Scientist: The target is the transcriptional repressor DicA from Bacillota: MTSSIHERIKYLRKNKLKMTQIEFGKQLGSAGSTVVGWEKGDRTPPDATIKLICKEFNVNYAWLKEGLGEMTSEYTDVLIRRLTEEYNLNELDKKIIESYLQLSKEKREVIKEYLQSIFIDKKDD

The starting antibody Fv is: VH: EVQLVQSGAEVKKPGSSVKVSCKASGGILRDYVDSWVRQAPGQGLEWMGGIIHVLDTTNYAQKFQGRVTITADESTSTAYMELSSLRSEDTAVYYCARENLLKDTGVIWGQGTLVTVSS VL: NFMLTQPHSVSESPGKTVTISCTRSSGSINSALLYWYQQRPGSAPTTVIYRGSNRPSGVPDRFSGSIDSSSNSASLTISGLKTEDEADYYCQSYRFFLLIIVFGGGTKLTVL

Predicted structure:
């Protein structure tokens, strides 16, 4: 997974939506050459365009703009549903888990390392 | 229907490593949970480890902790399992098994990769 | 950590019904976490039941899954047995949060 906005736009267009740059641009009122510029990093799309991409393609703004969380909410929803099927989660539990799942891998690892450091030795399950 | 294709059979010497690939045409790895499962001759199925791709979260069976590494390449939609410090008892067929988080279709299995560890 | 225990073998005649059990050693059996795989000799496993009672496309309705909370077990039931049903059958369960997967030891079904 890439960490730049232009790489995330390319991923969304090519891998998720399976559109050409011309098709993608058409949905946004932009020329295909403009989309090429966004994907190459020659230009960063303005915030209004980022919001339009998110609206048109049901994409989380924080993911597209900053690479935070999930591209769409449907992964978070499915993961919470799977956990709810295994455990009886209340609404606070679901919000805590949702917030954790929307963190980057790096931030999730920091939280896991902190919890492990509190327990000097891990106990066997 | 979608089929998982694994890399070909390998013959390895003790002490070496093997890396098995698992790929399907189309789809996005982020939709999947992958498991790696092996089966020694005449034996049952043994889980080695797995990955939740959307979270980039891996876990390994205690027996394989420290010897197995599961990775993925999103650009090629390929999952990998690498087993190091091979021994003769690692001779087995290695399978990938894949479940789609977003679709209710069950688990799809690869064809298996025979790894033979011999001197 | 838990174990899933299956009988080593079962047999039954064509046209009859067989049930293969899968007993969980600790923690409650949960249909949402239960899978059944069929493996014919020389072949990769295939899924016959997922998440308790669901059948993948192409699996006939004579295959069914159930649970019994009082015995903490799951069952795969195959009615109208055919000779092609002769295979090894494995149950599998999860602890999804921890991404821990456990297989049963497998059951050889012989159709006499």
């Amino acid at each position: 997974m890439t960490s730049s906005i232009h790489e995330r736009i390319k991923y969304l267009r090519k891998n998720k939506l399976k559109m050409t740059q011309i098709e993608f641009g058409k949905q946004l009122g932009s020329a295909g050459s403009t989309v090429v510029g966004w994907e190459k990093g020659d230009r960063t799309p303005p915030d209004a365009t980022i919001k339009l991409i998110c609206k048109e393609f049901n994409v989380n703004y924080a993911w597209l703009k900053e690479g935070l969380g999930e591209m769409t909410s449907e992964y978070t929803d499915v993961l919470i549903r799977r956990l709810t099927e295994e455990y009886n989660l209340n609404e606070l539990d679901k919000k805590i888990i949702e917030s954790y799942l929307q963190l980057s891998k790096e931030k999730r690892e920091v939280i896991k390392e902190y919890l492990q450091s509190i327990f000097i030795d891990k106990k066997d399950d | 229907e979608v089929q998982l294709v694994q890399s070909g059979a390998e013959v390895k010497k003790p002490g070496s490593s093997v890396k098995v690939s698992c790929k399907a045409s189309g789809g996005i790895l982020r939709d999947y949970v992958d498991s790696w499962v092996r089966q020694a001759p005449g034996q049952g199925l043994e889980w080695m480890g797995g990955i939740i791709h959307v979270l980039d979260t891996t876990n390994y069976a205690q027996k394989f902790q420290g010897r197995v590494t599961i990775t993925a390449d999103e650009s090629t939609s390929t999952a990998y399992m690498e087993l190091s410090s091979l021994r003769s008892e690692d001779t087995a067929v290695y399978y990938c098994a894949r479940e789609n988080l977003l679709k209710d279709t069950g688990v799809i299995w690869g064809q298996g990769t025979l790894v033979t560890v011999s001197s | 950590n838990f174990m899933l225990t299956q009988p080593h073998s079962v047999s039954e005649s064509p046209g009859k019904t067989v049930t293969i059990s899968c007993t969980r050693s600790s923690g409650s059996i949960n249909s949402a976490l239960l899978y059944w795989y069929q493996q014919r000799p020389g072949s990769a496993p295939t899924t016959v039941i997922y998440r308790g009672s669901n059948r993948p496309s192409g699996v006939p309705d004579r295959f069914s899954g159930s649970i019994d909370s009082s015995s903490n077990s799951a069952s795969l039931t195959i009615s109208g047995l055919k000779t092609e049903d002769e295979a090894d059958y494995y149950c599998q369960s999860y602890r999804f949060f921890l991404l821990i997967i456990v297989f049963g030891g497998g059951t050889k079904l012989t159709v006499l």

Where do they meet?

Colleague: Mostly on target helices, where Y75, V78, L79 and L83 offer nonpolar surface beside charged R82, E85 and E86. Binder residues carry H: or L: for the heavy or light chain, target residues have no prefix, and numbering is sequential along each chain. Every structure, and every gain, loss or tie, is computed rather than measured.

Scientist: H:L102 in CDR-H3 lies against E74 and Y75. What does H:L102Y do?

Colleague: The variant scores below the starting design, which remains the parent sequence. It has no reliable pose, so I can only suggest that the larger ring fits less well than leucine.

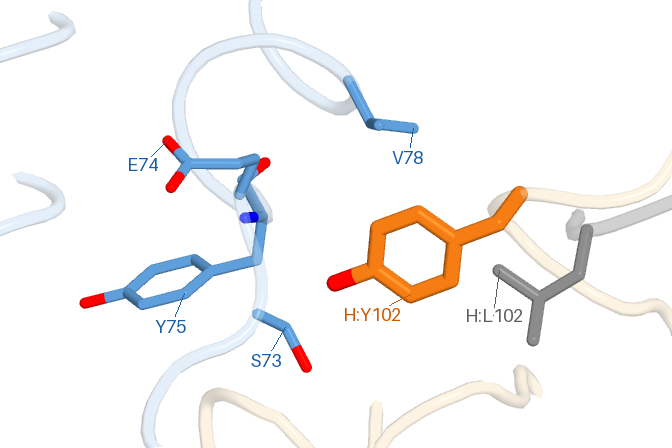
H:L102Y near S73, E74, Y75 and V78, with the old side chain gray, the new one orange and target residues blue. The close-ups each come from a single predicted structure, whose polar contacts are dashed; the description keeps to bonds found in a majority of the models.

Scientist: L:F96 in CDR-L3 contacts R82 and L83, and its backbone hydrogen-bonds to E86. What about L:F96K?

Colleague: Predicted affinity increases, and this becomes the parent sequence. Lysine keeps the E86 bond and reaches the terminal D125, touching it and hydrogen-bonding to its backbone. Meanwhile L:F97 settles against L79 and R82, L:Y35 bonds to R82, and H:L55 loses L101 and R108. The benefit may come from this rearrangement as much as from lysine itself.

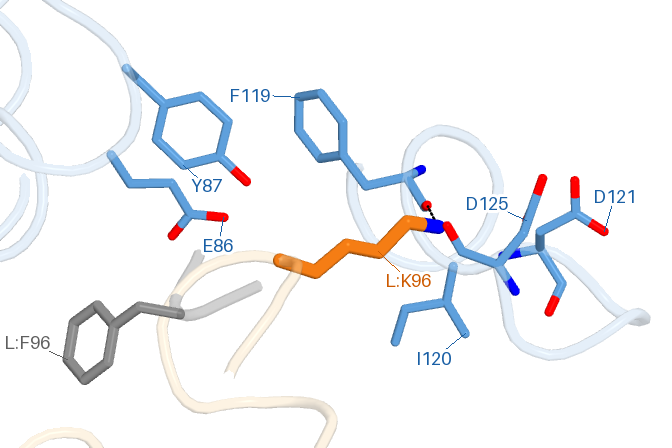
L:F96K near E86, Y87, F119 and D125, with the old binder laid onto the new pose.

Scientist: Suppose we combine H:R30K, H:L55V, H:L102E and L:F97I. H:R30 pairs with E70 and touches Y75, H:L55 meets L79, and H:L102 meets E74 and Y75. L:F97 covers L79, R82 and L83, with a backbone bond to E86.

Colleague: The predicted effect is strongly negative, with no dependable binding geometry. Placing glutamate beside E74 could cause repulsion, but the four substitutions can't be separated.

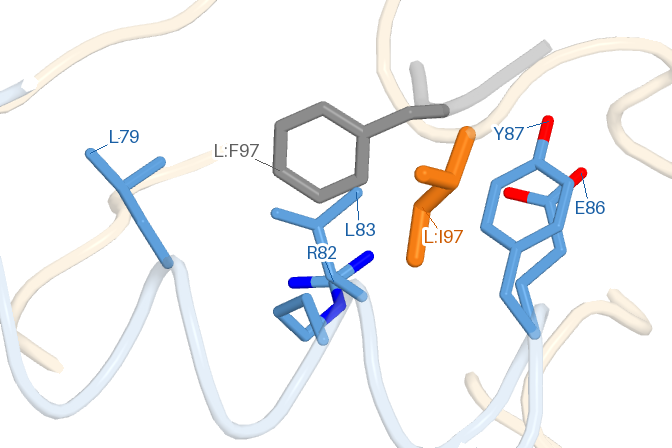
L:F97I near L79, R82, L83 and E86, with the variant laid onto the earlier pose.

Scientist: And H:L55H alone, replacing the CDR-H2 leucine that touches L79?

Colleague: It is expected to hurt badly. The complex is too uncertain to read contacts from, though a polar ring is plausibly a poor partner for L79.

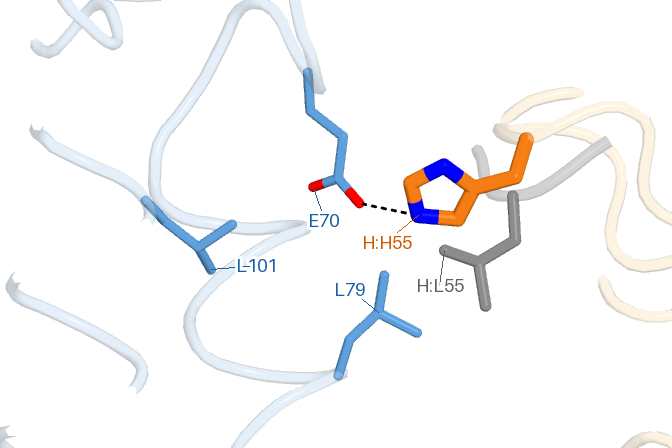
H:L55H with E70, L79 and L101.

Scientist: H:I28 in CDR-H1 only grazes Y11 and Y75. How does H:I28F fare?

Colleague: It is predicted to be beneficial and joins L:F96K in the parent sequence. The ring rests against Y11, N15, K16 and M71, while H:L102 picks up V78. Phenylalanine probably fills space that isoleucine can't reach.

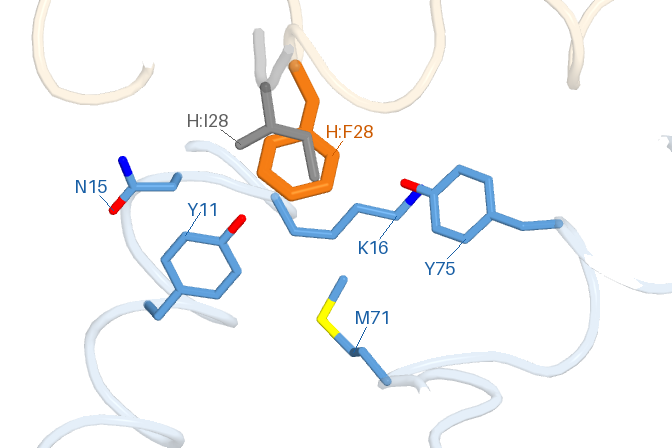
H:I28F with Y11, N15, K16, M71 and Y75.

Scientist: Take H:G27Q, H:R30K, H:V54F and L:K96M together. The H:G27 backbone bonds to K18, H:R30 contacts E70 and Y75, H:V54 touches Y75, and the L:K96 backbone bonds to E86.

Colleague: This variant scores above the parent sequence, and all four substitutions carry forward. H:F54 spans Y75 and L79, and L:M96 lies against R82 and L83 while keeping the E86 bond. H:Q27 only brushes K18, which now bonds to the H:G26 backbone. H:K30 gives up the E70 salt bridge and just skims Y11 and Y75. H:L55 regains L101 and its backbone bond to R108, while H:L102 loses V78. Added nonpolar packing may outweigh the losses, but no single substitution can take the credit.

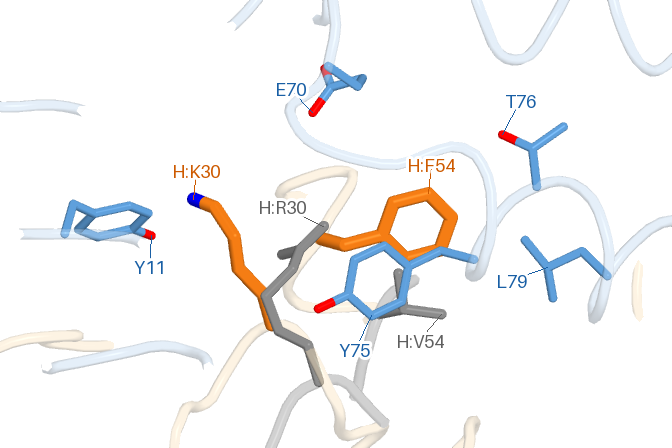
H:V54F and H:R30K with Y11, E70, Y75, T76 and L79.

Scientist: What about H:F28D, H:D31E, L:Y94N and L:M96R? H:F28 and L:M96 have the contacts you described, H:D31 pairs with K16 and bonds to Y75, and L:Y94 lightly touches R82 and E86.

Colleague: Predicted affinity decreases sharply, and no trustworthy pose emerges. Putting charges in place of two nonpolar contact residues is a possible cause, especially arginine beside R82, but neither is isolated here.

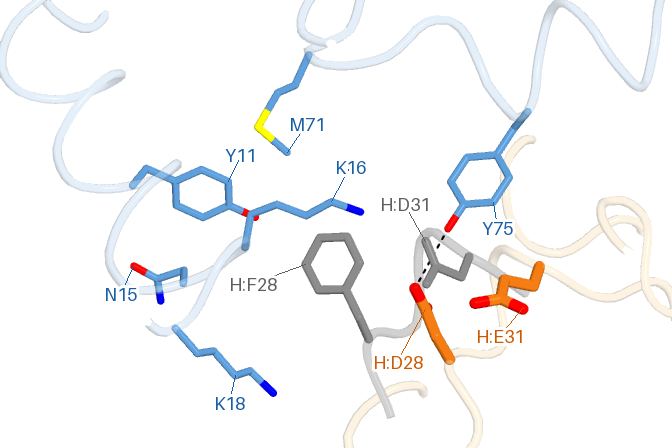
H:F28D and H:D31E with Y11, N15, K16, M71 and Y75.

Scientist: H:F28 sits against Y11, N15, K16 and M71. What if H:F28I restores the original residue?

Colleague: That scores far below the parent sequence. Isoleucine makes no persistent target contact, and framework residue H:E74 loses its hydrogen bond to Y11. Being hydrophobic is apparently not enough here.

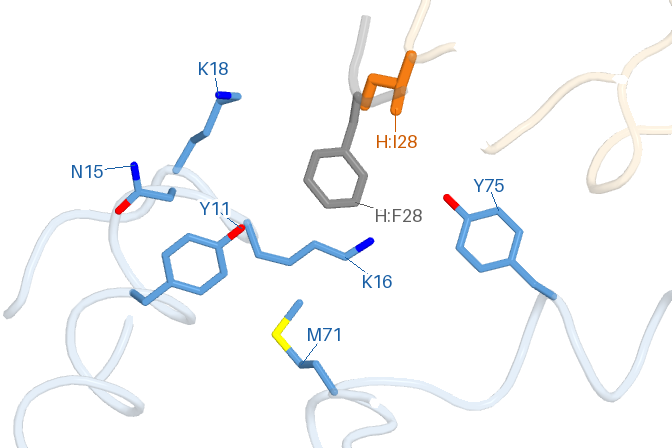
H:F28I with Y11, N15, K16 and M71.

Scientist: And H:F28N, putting an amide on that same patch?

Colleague: It is predicted to be strongly deleterious. The binder can't be placed with confidence, but asparagine presumably lacks the broad surface the ring supplies.

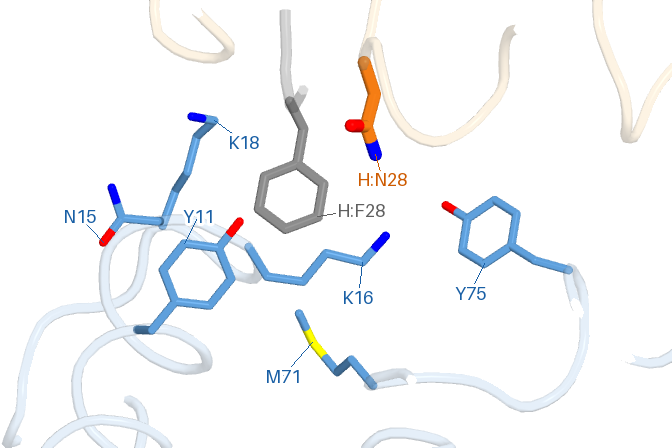
H:F28N with Y11, N15, K16 and M71.

Scientist: Consider H:F28Y, H:F54D, L:S26K and L:F97K. H:F28 occupies the Y11 patch, H:F54 covers Y75 and L79, L:S26 has no stable contact, and L:F97 now meets L83 and L115.

Colleague: The combination is expected to hurt greatly, and its pose is unresolved. Charges facing leucines at H:54 and L:97 seem costly. This doesn't tell us whether tyrosine alone would suit H:28.

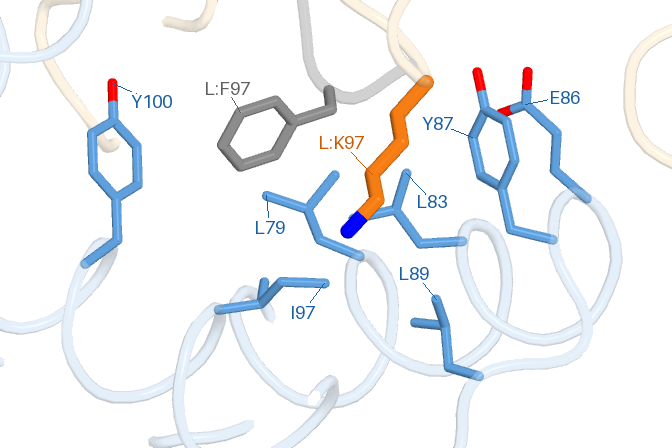
L:F97K near L79, L83, E86 and Y87, with the variant laid onto the earlier pose.

Scientist: H:K30 hardly touches Y11 and Y75. What happens with H:K30Y?

Colleague: The predicted effect is large and negative. Tyrosine does rest against Y75, but the H:G26 backbone loses its bond to K18. The loop may shift to accommodate the ring, though these contacts don't explain so large a drop.

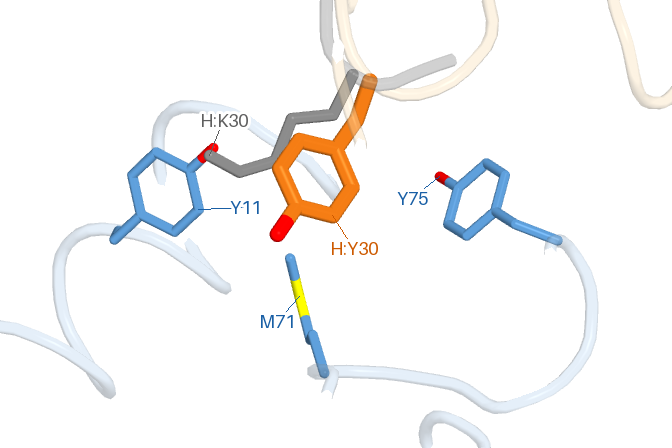
H:K30Y with Y11, M71 and Y75.

Scientist: How about H:F28T, where the ring meets Y11, N15, K16 and M71?

Colleague: Predicted affinity decreases steeply, leaving no credible pose. Like isoleucine and asparagine, threonine is probably too small to span the patch.

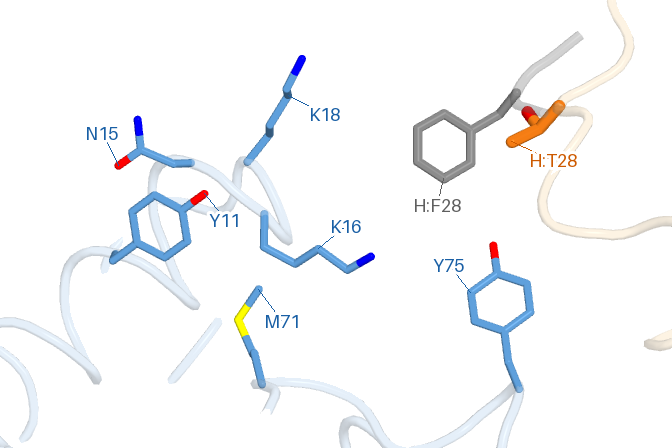
H:F28T with Y11, N15, K16 and M71.

Scientist: What of H:L55F, L:N30E, L:Y94S and L:F97N? H:L55 contacts L101 and R108, L:N30 bonds to the E85 backbone, L:Y94 grazes R82 and E86, and L:F97 touches L83 and L115.

Colleague: Together they score far below the parent sequence, without a clear binding arrangement. Crowding at H:55, repulsion near E85 or lost packing at L:97 could each contribute.

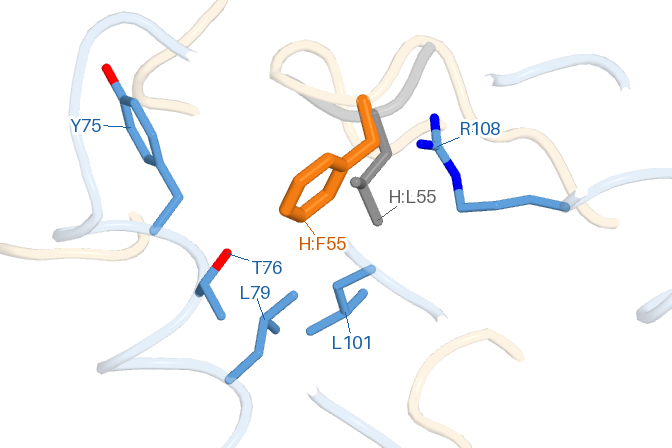
H:L55F near Y75, L79, L101 and R108, with the variant laid onto the earlier pose.

Scientist: H:L101 in CDR-H3 makes only glancing contact with V78, L79 and R82. What does H:L101E do?

Colleague: It is predicted to be highly deleterious. The new contacts are uncertain, but stripping water from a carboxylate beside V78 and L79 may cost more than pairing with R82 could repay.

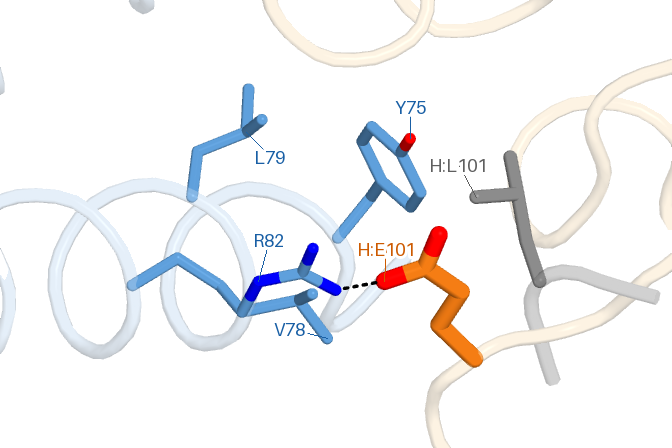
H:L101E with Y75, V78, L79 and R82.

Scientist: L:R51 in CDR-L2 sits close to R82, another positive charge. And L:R51E?

Colleague: It is predicted to be about neutral, so the parent sequence stays. Glutamate forms a salt bridge with R82, but L:N30 and L:A32 lose their E85 contacts, and L:M96 loses its backbone bond to E86. The gain and losses may cancel.

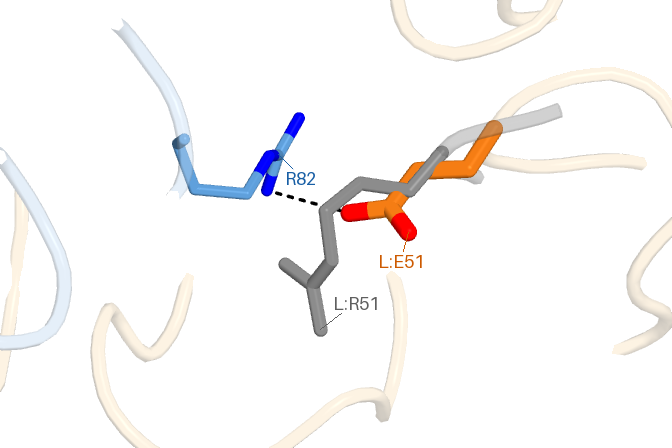
L:R51E with R82.

Scientist: Which design comes out best overall?

Colleague: The one carrying H:G27Q, H:I28F, H:R30K, H:V54F and L:F96M relative to the start. It scores far above the starting design, with moderate confidence in its predicted interface: VH: EVQLVQSGAEVKKPGSSVKVSCKASGQFLKDYVDSWVRQAPGQGLEWMGGIIHFLDTTNYAQKFQGRVTITADESTSTAYMELSSLRSEDTAVYYCARENLLKDTGVIWGQGTLVTVSS VL: NFMLTQPHSVSESPGKTVTISCTRSSGSINSALLYWYQQRPGSAPTTVIYRGSNRPSGVPDRFSGSIDSSSNSASLTISGLKTEDEADYYCQSYRMFLLIIVFGGGTKLTVL

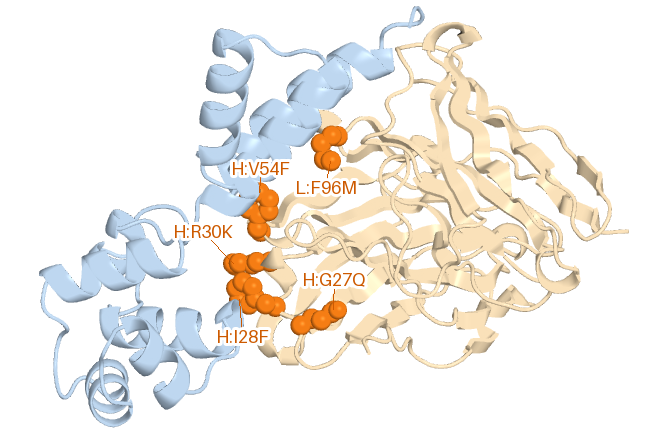
The final complex, with the target pale blue, the binder pale orange and side chains that differ from the start as orange spheres.

Scientist: So what does this target want from a binder?

Colleague: The predictions most clearly favor phenylalanine at H:28, against Y11, N15, K16 and M71. They also favor leucines at H:55, by L101 and R108, and at H:101 and H:102, along the Y75 helix. H:F54 on Y75 and L79, L:M96 on R82 and L83, and L:F97 on L83 and L115 extend this nonpolar contact, although their support comes from combined substitutions. Around them, the modelled interface pairs H:D31 with K16 and H:D56 with K105, and keeps backbone hydrogen bonds to K18, E86 and R108.

The predictions disfavor smaller residues at H:28, histidine at H:55, glutamate at H:101, and tyrosine at H:30 or H:102. A new salt bridge to R82 brings no predicted gain when neighboring contacts are lost along with it.